Target, a YbhB/YbcL family Raf kinase inhibitor-like protein: MNIESSDLGETVPEKFTCDGEDISPSLNWSEAPEQTKSFAILVHDPDAPAGDWIHWMIYNIPKEKTSISQGEVPGEQVNNDFGKKEYRGPCPPSGTHRYFFIVYALDTETLEISDKEDFSKKMQEHSLAKAELISEYGR
Starting binder, a nanobody: QVQLVESGGGLVQSGDSLRLSCTASGRISRFYSIGWYRQAPGKRRELVADIGKGGRTSYADSVKGRFTISRDNTKDTVYLQMNSLKPEDTAVYYCNAFVPADYKLYWGKGTQVTVSS

Both chains are numbered sequentially along the sequences shown, so the nanobody's numbers follow no antibody scheme. Everything that follows is computed: the complexes are modelled, and the rankings are a model's estimate of how well each design binds. None of it has been measured at the bench.

The site on the target is mostly loops, with a few strand residues (Asp45, Trp53 and His55) among them. It mixes two kinds of surface. One is greasy and partly aromatic, with Trp53, Phe82, Pro49 and Pro93. The other is densely charged, with acidic Asp19, Glu21, Asp22 and Glu86 lying close to basic Lys84 and Arg88.

The starting nanobody meets both. From CDR1, its Tyr32 lies against Cys18, Asp22, Phe82, Arg88 and Cys91 of the target. In CDR2, Asp50 pairs with Lys84 and Arg88, Lys53 with Asp19, and Arg56 with Glu86. In CDR3, Phe98 covers Trp53 and Phe82, while Tyr103 sits among Ala48, Pro49, Trp53 and Pro93. Framework residues Tyr37 and Leu47 add contacts around Lys84. This is the first working design, and each trial is compared with whichever design holds that place at the time.

Trial 1 changes tyrosine 32 to arginine, in CDR1. The variant ranks lower, and the working design stays as it is. Tyr32 packs against several target residues and hydrogen-bonds to Asp22 and to the backbone of Gly89. The model cannot place Arg32 with any confidence. A likely reason is that a positive charge is unwelcome so near the target's Arg88.

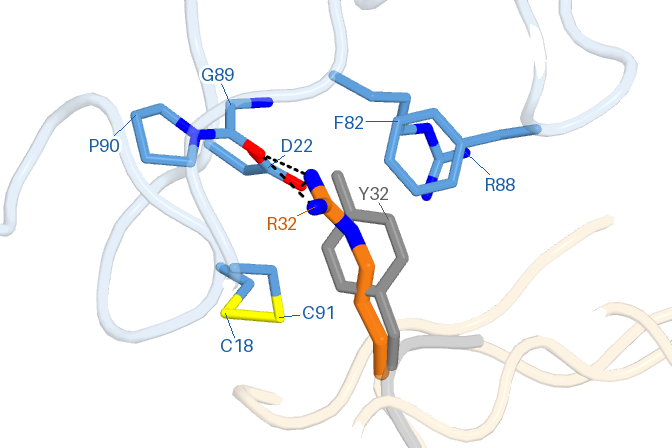
Tyrosine 32 to arginine, with the old side chain in gray, the new one in orange and target residues in blue, including Asp22, Phe82, Arg88 and Cys91. Dashes in these pictures mark polar contacts in a single prediction; the discussion ignores those that don't recur across predictions.

Trial 2 makes two substitutions in the same starting design: serine 58 to aspartate in CDR2, and tyrosine 103 to methionine in CDR3. Together they are predicted to diminish binding, and neither is kept. Ser58 only grazes Glu86 and Arg88, whereas Tyr103 hydrogen-bonds to Asp45 and packs among Ala48, Pro49, Trp53 and Pro93. Neither new residue settles into a reliable position. Methionine lacks the aromatic ring, which may matter, but the pairing leaves the blame undivided.

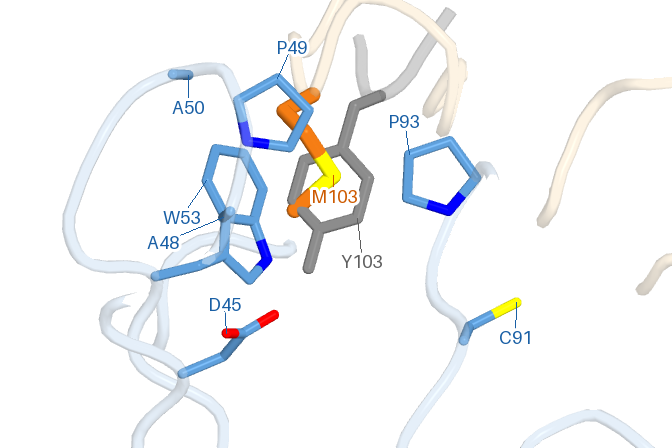
Tyrosine 103 to methionine, shown with target residues including Asp45, Pro49, Trp53 and Pro93.

In trial 3, tyrosine 32 to arginine returns, now joined by aspartate 50 to tryptophan in CDR2. This pair also ranks lower, so the working design is unchanged. Asp50 packs on Lys84 and forms salt bridges with Lys84 and Arg88, and tryptophan has no charge with which to replace them. That loss may add to the trouble already seen with Arg32, though the trial cannot separate the two. The model is unsure where either new side chain goes.

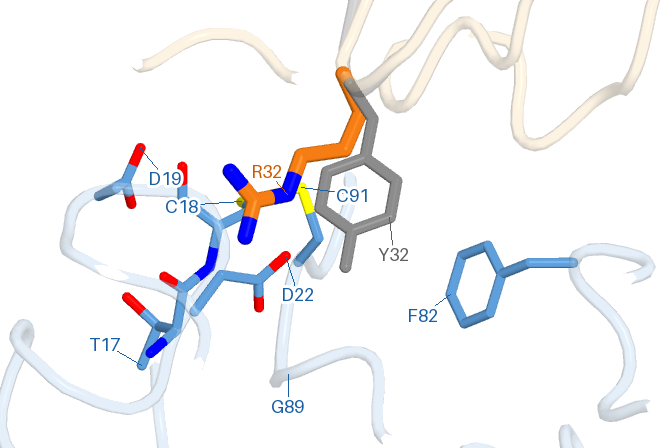
Tyrosine 32 to arginine, laid onto the earlier design's pose, with target residues including Cys18, Asp22, Phe82 and Cys91.

Trial 4 takes tyrosine 103 to leucine, on its own. It is predicted to diminish binding, and tyrosine stays. Leucine is greasy enough for a surface of prolines and Trp53, yet it has neither the flat ring nor the polar hydroxyl of tyrosine. Losing one or both is the probable cost. No dependable pose emerges for Leu103.

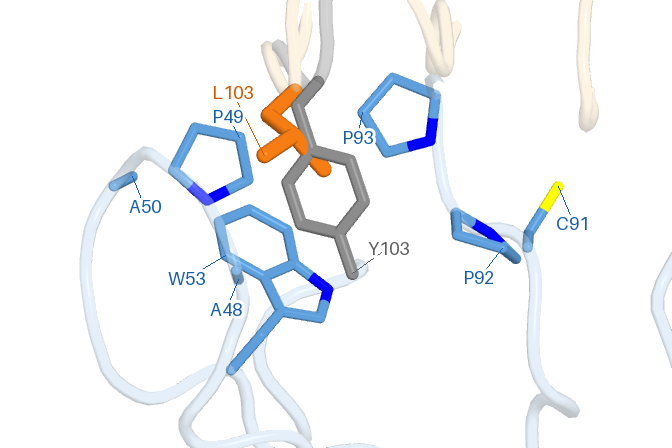
Tyrosine 103 to leucine, shown with target residues including Ala48, Pro49, Trp53 and Pro93.

Trial 5 turns to CDR1 again, with serine 33 to arginine. The result ranks lower than the working design, which carries on unaltered. Ser33 is small and makes only a slight contact with the target's Arg88. Putting a second arginine there probably sets two positive charges against each other. Where the longer side chain would lie is left unresolved.

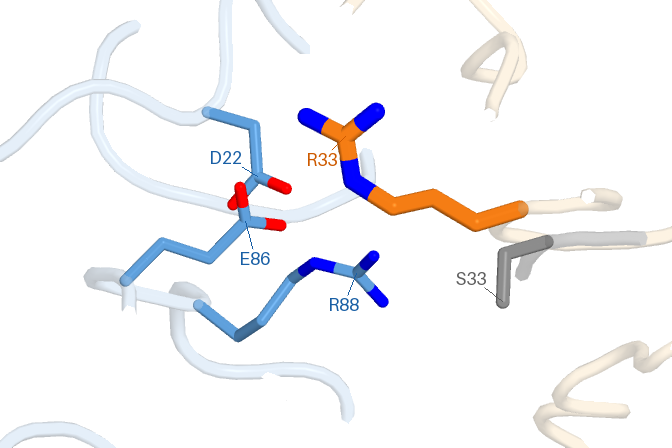
Serine 33 to arginine, shown with target residues Asp22, Glu86 and Arg88.

Trial 6 tests a charged residue in CDR3: tyrosine 103 to arginine. Binding is again predicted to weaken, and the substitution is dropped. Asp45 is close by and could in principle attract an arginine. Even so, the model finds no trustworthy placement for it. The likely explanation is that one acidic neighbor does not make up for the aromatic packing against Trp53 and the prolines.

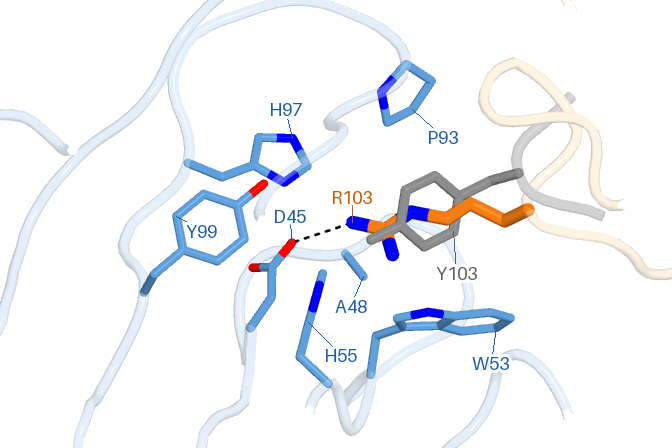
Tyrosine 103 to arginine, shown with target residues including Asp45, Trp53, His55 and Pro93.

Trial 7 strips the same position bare, with tyrosine 103 to glycine. This variant ranks lower too, and the working design keeps its tyrosine. Glycine has no side chain, so nothing remains to cover Ala48, Pro49, Trp53 and Pro93 or to reach Asp45. That absence is reason enough to expect a weaker interface, although the altered loop is itself poorly resolved in the model.

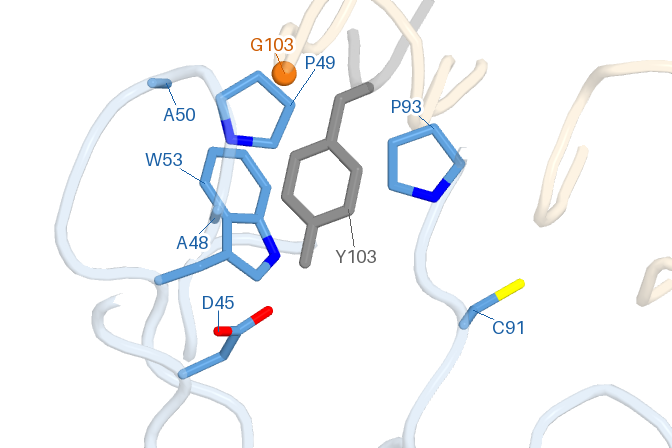
Tyrosine 103 to glycine, shown with target residues including Asp45, Pro49, Trp53 and Pro93.

Trial 8 alters two CDR2 positions at once: glycine 52 to arginine and serine 58 to isoleucine. The pair ranks far higher, and both substitutions enter the working design. Gly52 had no lasting contact with the target. Arg52 forms salt bridges with Asp22 and Glu86, hydrogen-bonds to the backbone of Asp22, and packs on Asp22 and Arg88, despite the like charge of the latter. Ile58 packs on Lys84 and Glu86, where serine had only skimmed the surface.

Nearby, Ser33 gains a hydrogen bond to Arg88, while Tyr32 loses its bond to the backbone of Gly89 and Arg56 its salt bridge with Glu86. The new charge pairing plausibly accounts for much of the gain, but the two substitutions arrived together and their shares are unknown.

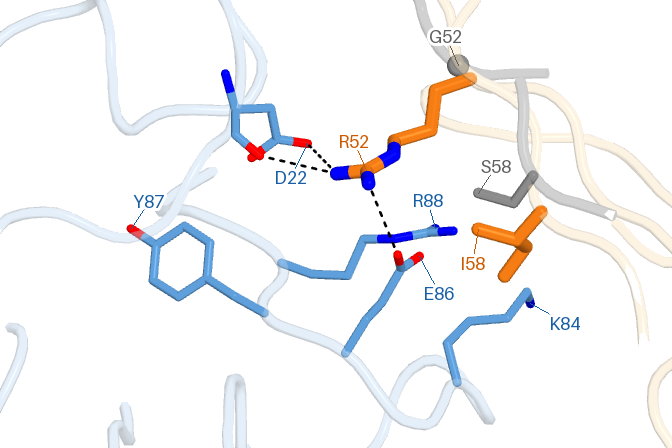
Glycine 52 to arginine and serine 58 to isoleucine, shown with target residues Asp22, Lys84, Glu86, Tyr87 and Arg88.

Trial 9 revisits one of those positions, taking isoleucine 58 to tyrosine. The drop in rank is large, and isoleucine is retained. Tyr58 keeps no stable contact with the target, so the packing on Lys84 and Glu86 disappears. The hydrogen bond from Ser33 to Arg88 goes as well, as does the salt bridge between Asp50 and Lys84. Tyrosine's greater bulk may disturb its neighbors here.

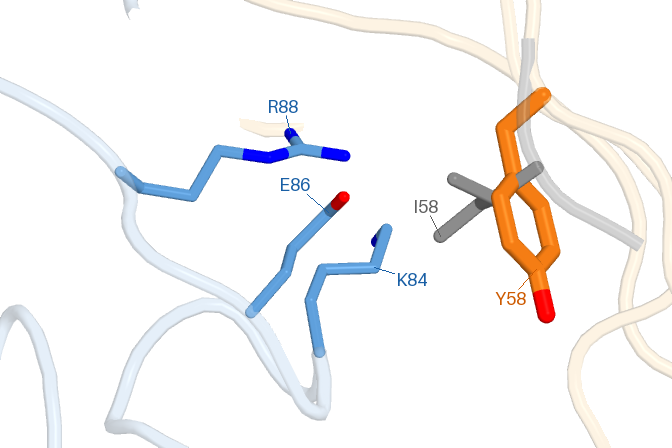
Isoleucine 58 to tyrosine, shown with target residues Lys84, Glu86 and Arg88.

Trial 10 adds a single hydroxyl in CDR3: phenylalanine 98 to tyrosine. For so small a substitution the predicted effect is severe, with the variant ranking far lower, and Phe98 remains. Phenylalanine packs against Trp53 and Phe82, both aromatic. Tyrosine would keep the ring, so the added polar group is the natural suspect. The model does not commit to a position for it.

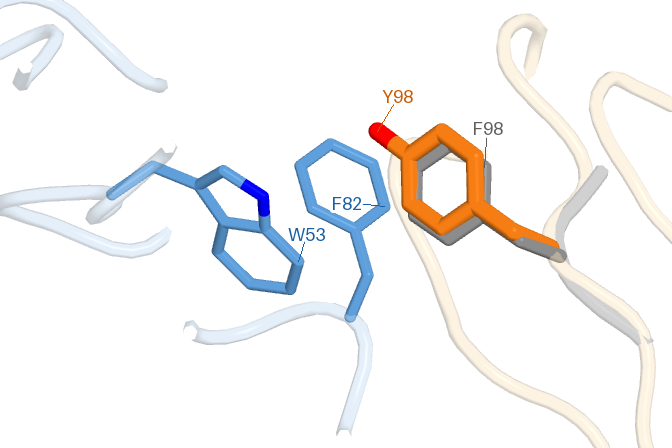
Phenylalanine 98 to tyrosine, shown with target residues Trp53 and Phe82.

Trial 11 pairs arginine 56 to tryptophan in CDR2 with tyrosine 103 to methionine in CDR3. Together they are predicted to diminish binding greatly, and the working design is left alone. At this stage Arg56 hydrogen-bonds to the backbone of Glu21 and Asp22, and Tyr103 still packs among Ala48, Pro49, Trp53 and Pro93. Both replacements are placed without confidence. Methionine again gives up an aromatic ring, but how much of the fall belongs to Trp56 cannot be told.

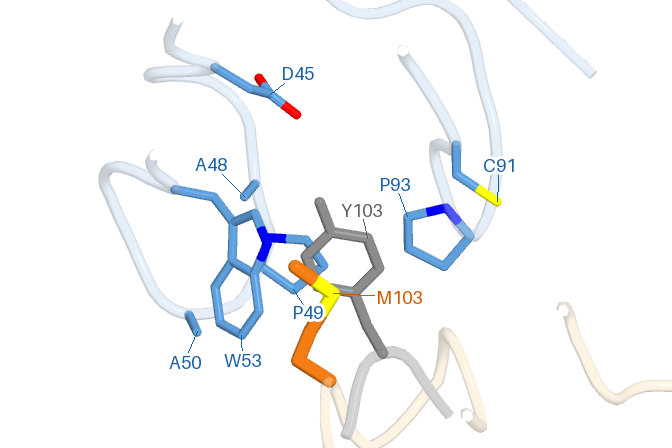
Tyrosine 103 to methionine, shown with target residues including Asp45, Pro49, Trp53 and Pro93.

Trial 12 examines aspartate 50 to isoleucine by itself. The variant ranks far lower, and the aspartate is kept. Asp50 packs on Lys84 and pairs its negative charge with both Lys84 and Arg88. Isoleucine can offer only grease to those two basic residues, and the lost charge is the simplest explanation. Its modelled position is too uncertain to show any substitute contact.

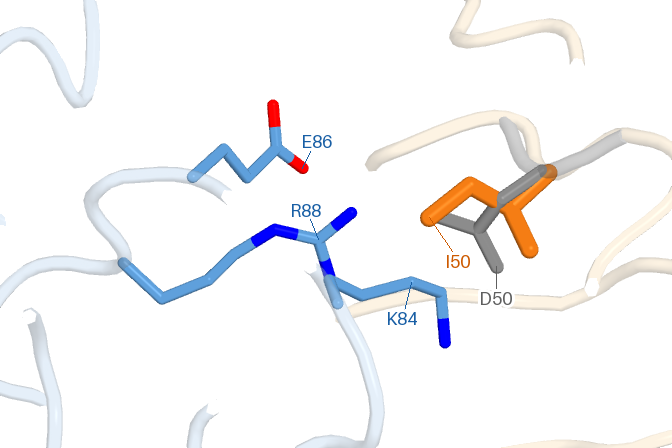
Aspartate 50 to isoleucine, laid onto the earlier design's pose, with target residues Lys84, Glu86 and Arg88.

Trial 13 is a small step in CDR2, glycine 54 to serine. It is predicted to boost binding, and Ser54 joins the working design. Gly54 had no lasting contact, while Ser54 packs on Glu21. Arg52 also gains a hydrogen bond to the backbone of Tyr87. In exchange, Arg56 loses its bond to the backbone of Asp22, and Ile58 its packing on Lys84. The modest new contact at Glu21 may tip the balance, though with gains and losses this mixed the reason stays tentative.

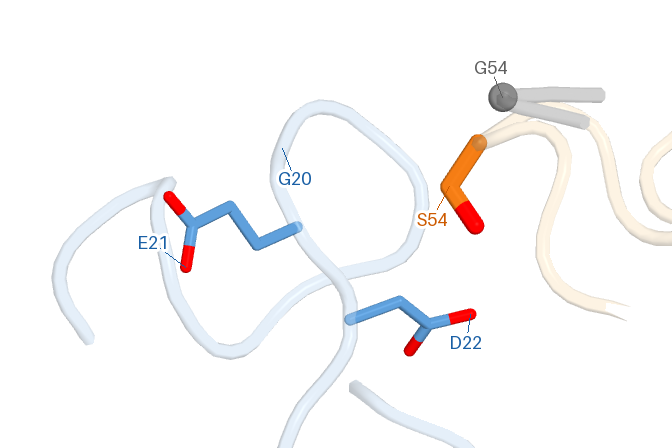
Glycine 54 to serine, shown with target residues Gly20, Glu21 and Asp22.

Trial 14 exchanges one basic residue for another, lysine 53 to arginine in CDR2. The two designs rank about level, and lysine stays in place. Arg53 keeps the salt bridge with Asp19 and the same uneasy closeness to the target's Arg139. With the charge and its partners preserved, an even result is what one would expect.

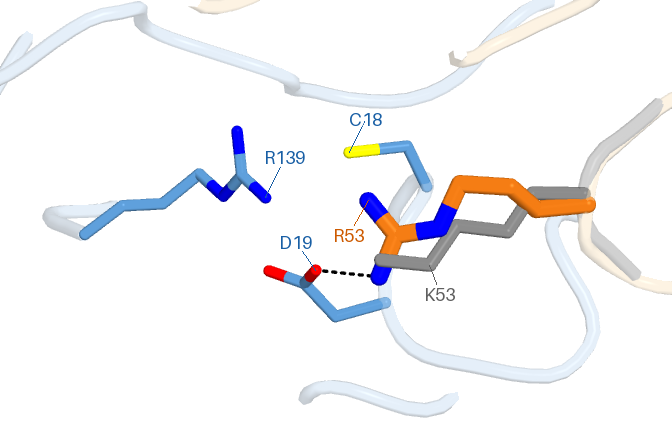
Lysine 53 to arginine, shown with target residues Cys18, Asp19 and Arg139.

Trial 15 combines serine 54 to arginine in CDR2 with asparagine 96 to glycine in CDR3. The pair ranks far lower, and neither substitution is carried forward. Ser54 packs on Glu21, and Asn96 has only a faint contact with Lys84. Arginine might have been expected to suit the acidic Glu21, yet the model locates neither new residue with assurance. The contacts do not explain the size of the fall, nor which substitution causes it.

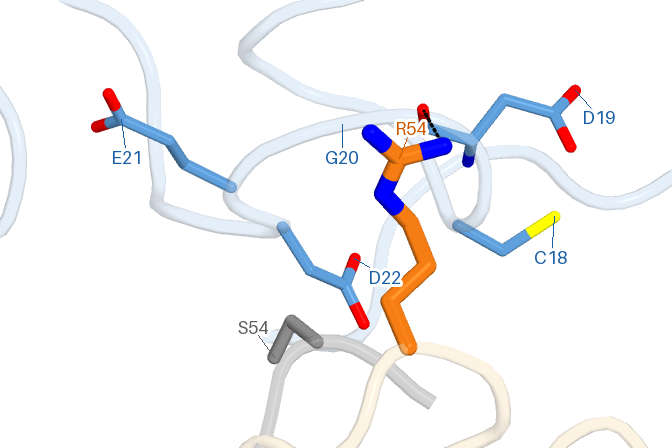
Serine 54 to arginine, shown with target residues including Asp19, Glu21 and Asp22.

Trial 16 replaces leucine 105 with phenylalanine, in CDR3. The variant ranks higher and becomes the working design. Leu105 had only light contact with Asp81 and Phe82. Phe105 packs on both Trp53 and Phe82, close to where Phe98 already lies. A larger aromatic side chain probably covers this greasy patch more fully.

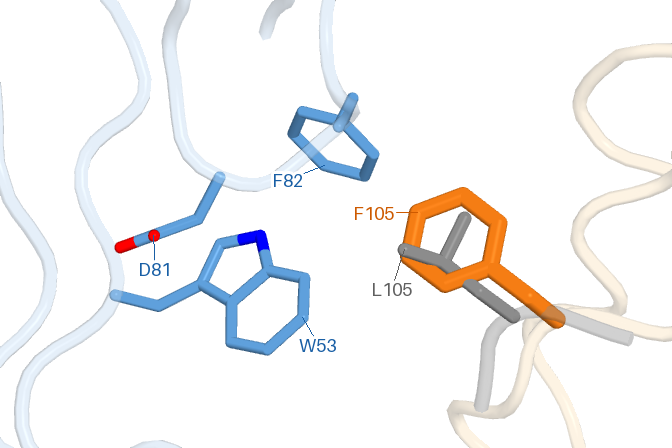
Leucine 105 to phenylalanine, shown with target residues Trp53, Asp81 and Phe82.

Trial 17 goes back to CDR1 with tyrosine 32 to serine. Predicted binding falls sharply, and the tyrosine stays. Ser32 manages only a light touch on Cys18, in place of the packing on Cys18, Asp22, Phe82, Arg88 and Cys91 and the hydrogen bond to Asp22. The salt bridge from Lys53 to Asp19 and the packing of Phe98 on Trp53 vanish too. Serine is probably just too small to fill the space.

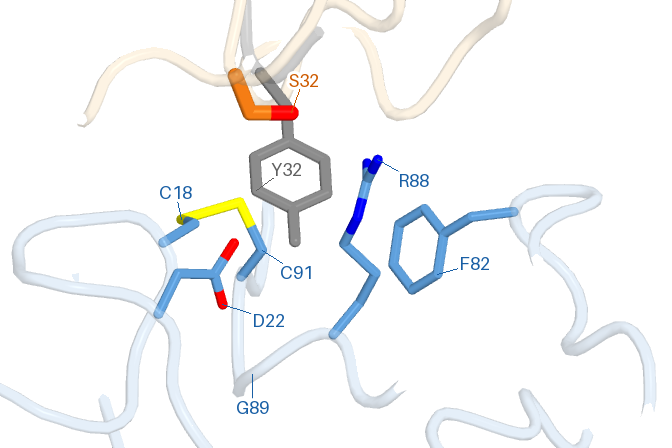
Tyrosine 32 to serine, shown with target residues including Cys18, Asp22, Phe82, Arg88 and Cys91.

The best design of the run is therefore the one from trial 16. It carries Arg52, Ser54, Ile58 and Phe105, ranks far above the starting nanobody, and has an interface the model predicts with confidence.
Final binder: QVQLVESGGGLVQSGDSLRLSCTASGRISRFYSIGWYRQAPGKRRELVADIRKSGRTIYADSVKGRFTISRDNTKDTVYLQMNSLKPEDTAVYYCNAFVPADYKFYWGKGTQVTVSS

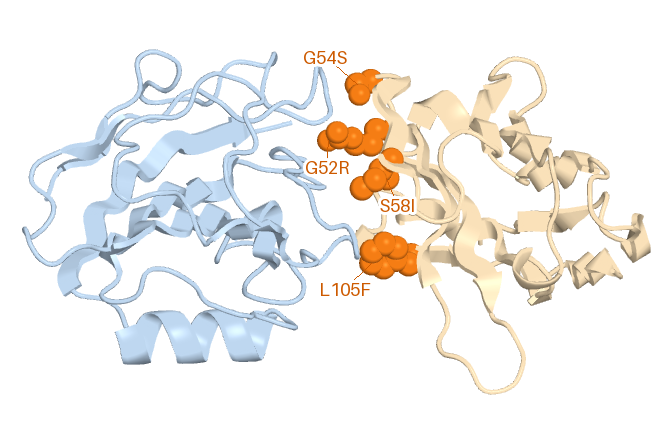
The whole final complex, with the target in pale blue, the binder in pale orange and the side chains that differ from the start as orange spheres.

What the predictions favor is a binder that treats the two halves of this site differently. Against the greasy half, around Trp53, Phe82, Pro49 and Pro93, they favor aromatic side chains from CDR3. Position 103 calls for tyrosine: leucine, arginine and glycine each rank lower alone, and methionine does so in both of its pairings. Position 98 wants phenylalanine without the extra hydroxyl, and position 105 does better with phenylalanine than with leucine.

Against the charged half, the predictions favor matching each charge with its opposite. Asp50 should stay acidic to face Lys84 and Arg88. Losing it to isoleucine is costly, and tryptophan fares no better, though it was tried only beside Arg32. A basic residue at 53 suits Asp19, with lysine and arginine about equal. Arginine at 52 reaches Asp22 and Glu86, but it came together with Ile58, so its own share of the gain is unproven. At 58, isoleucine is clearly preferred to tyrosine.

Tyr32 bridges the two halves, and neither arginine nor serine replaces it. Small residues look right at 33, where arginine ranks lower beside the target's Arg88, and at 54, where serine improves on glycine. Arginine at 54 and tryptophan at 56 both appear in poor designs, but each had a companion substitution, so the case against them is only suggestive.

The main things to avoid are added positive charge next to Arg88 without an acidic partner in reach, loss of the acid at 50, and anything that thins the aromatic cover over Trp53 and Phe82.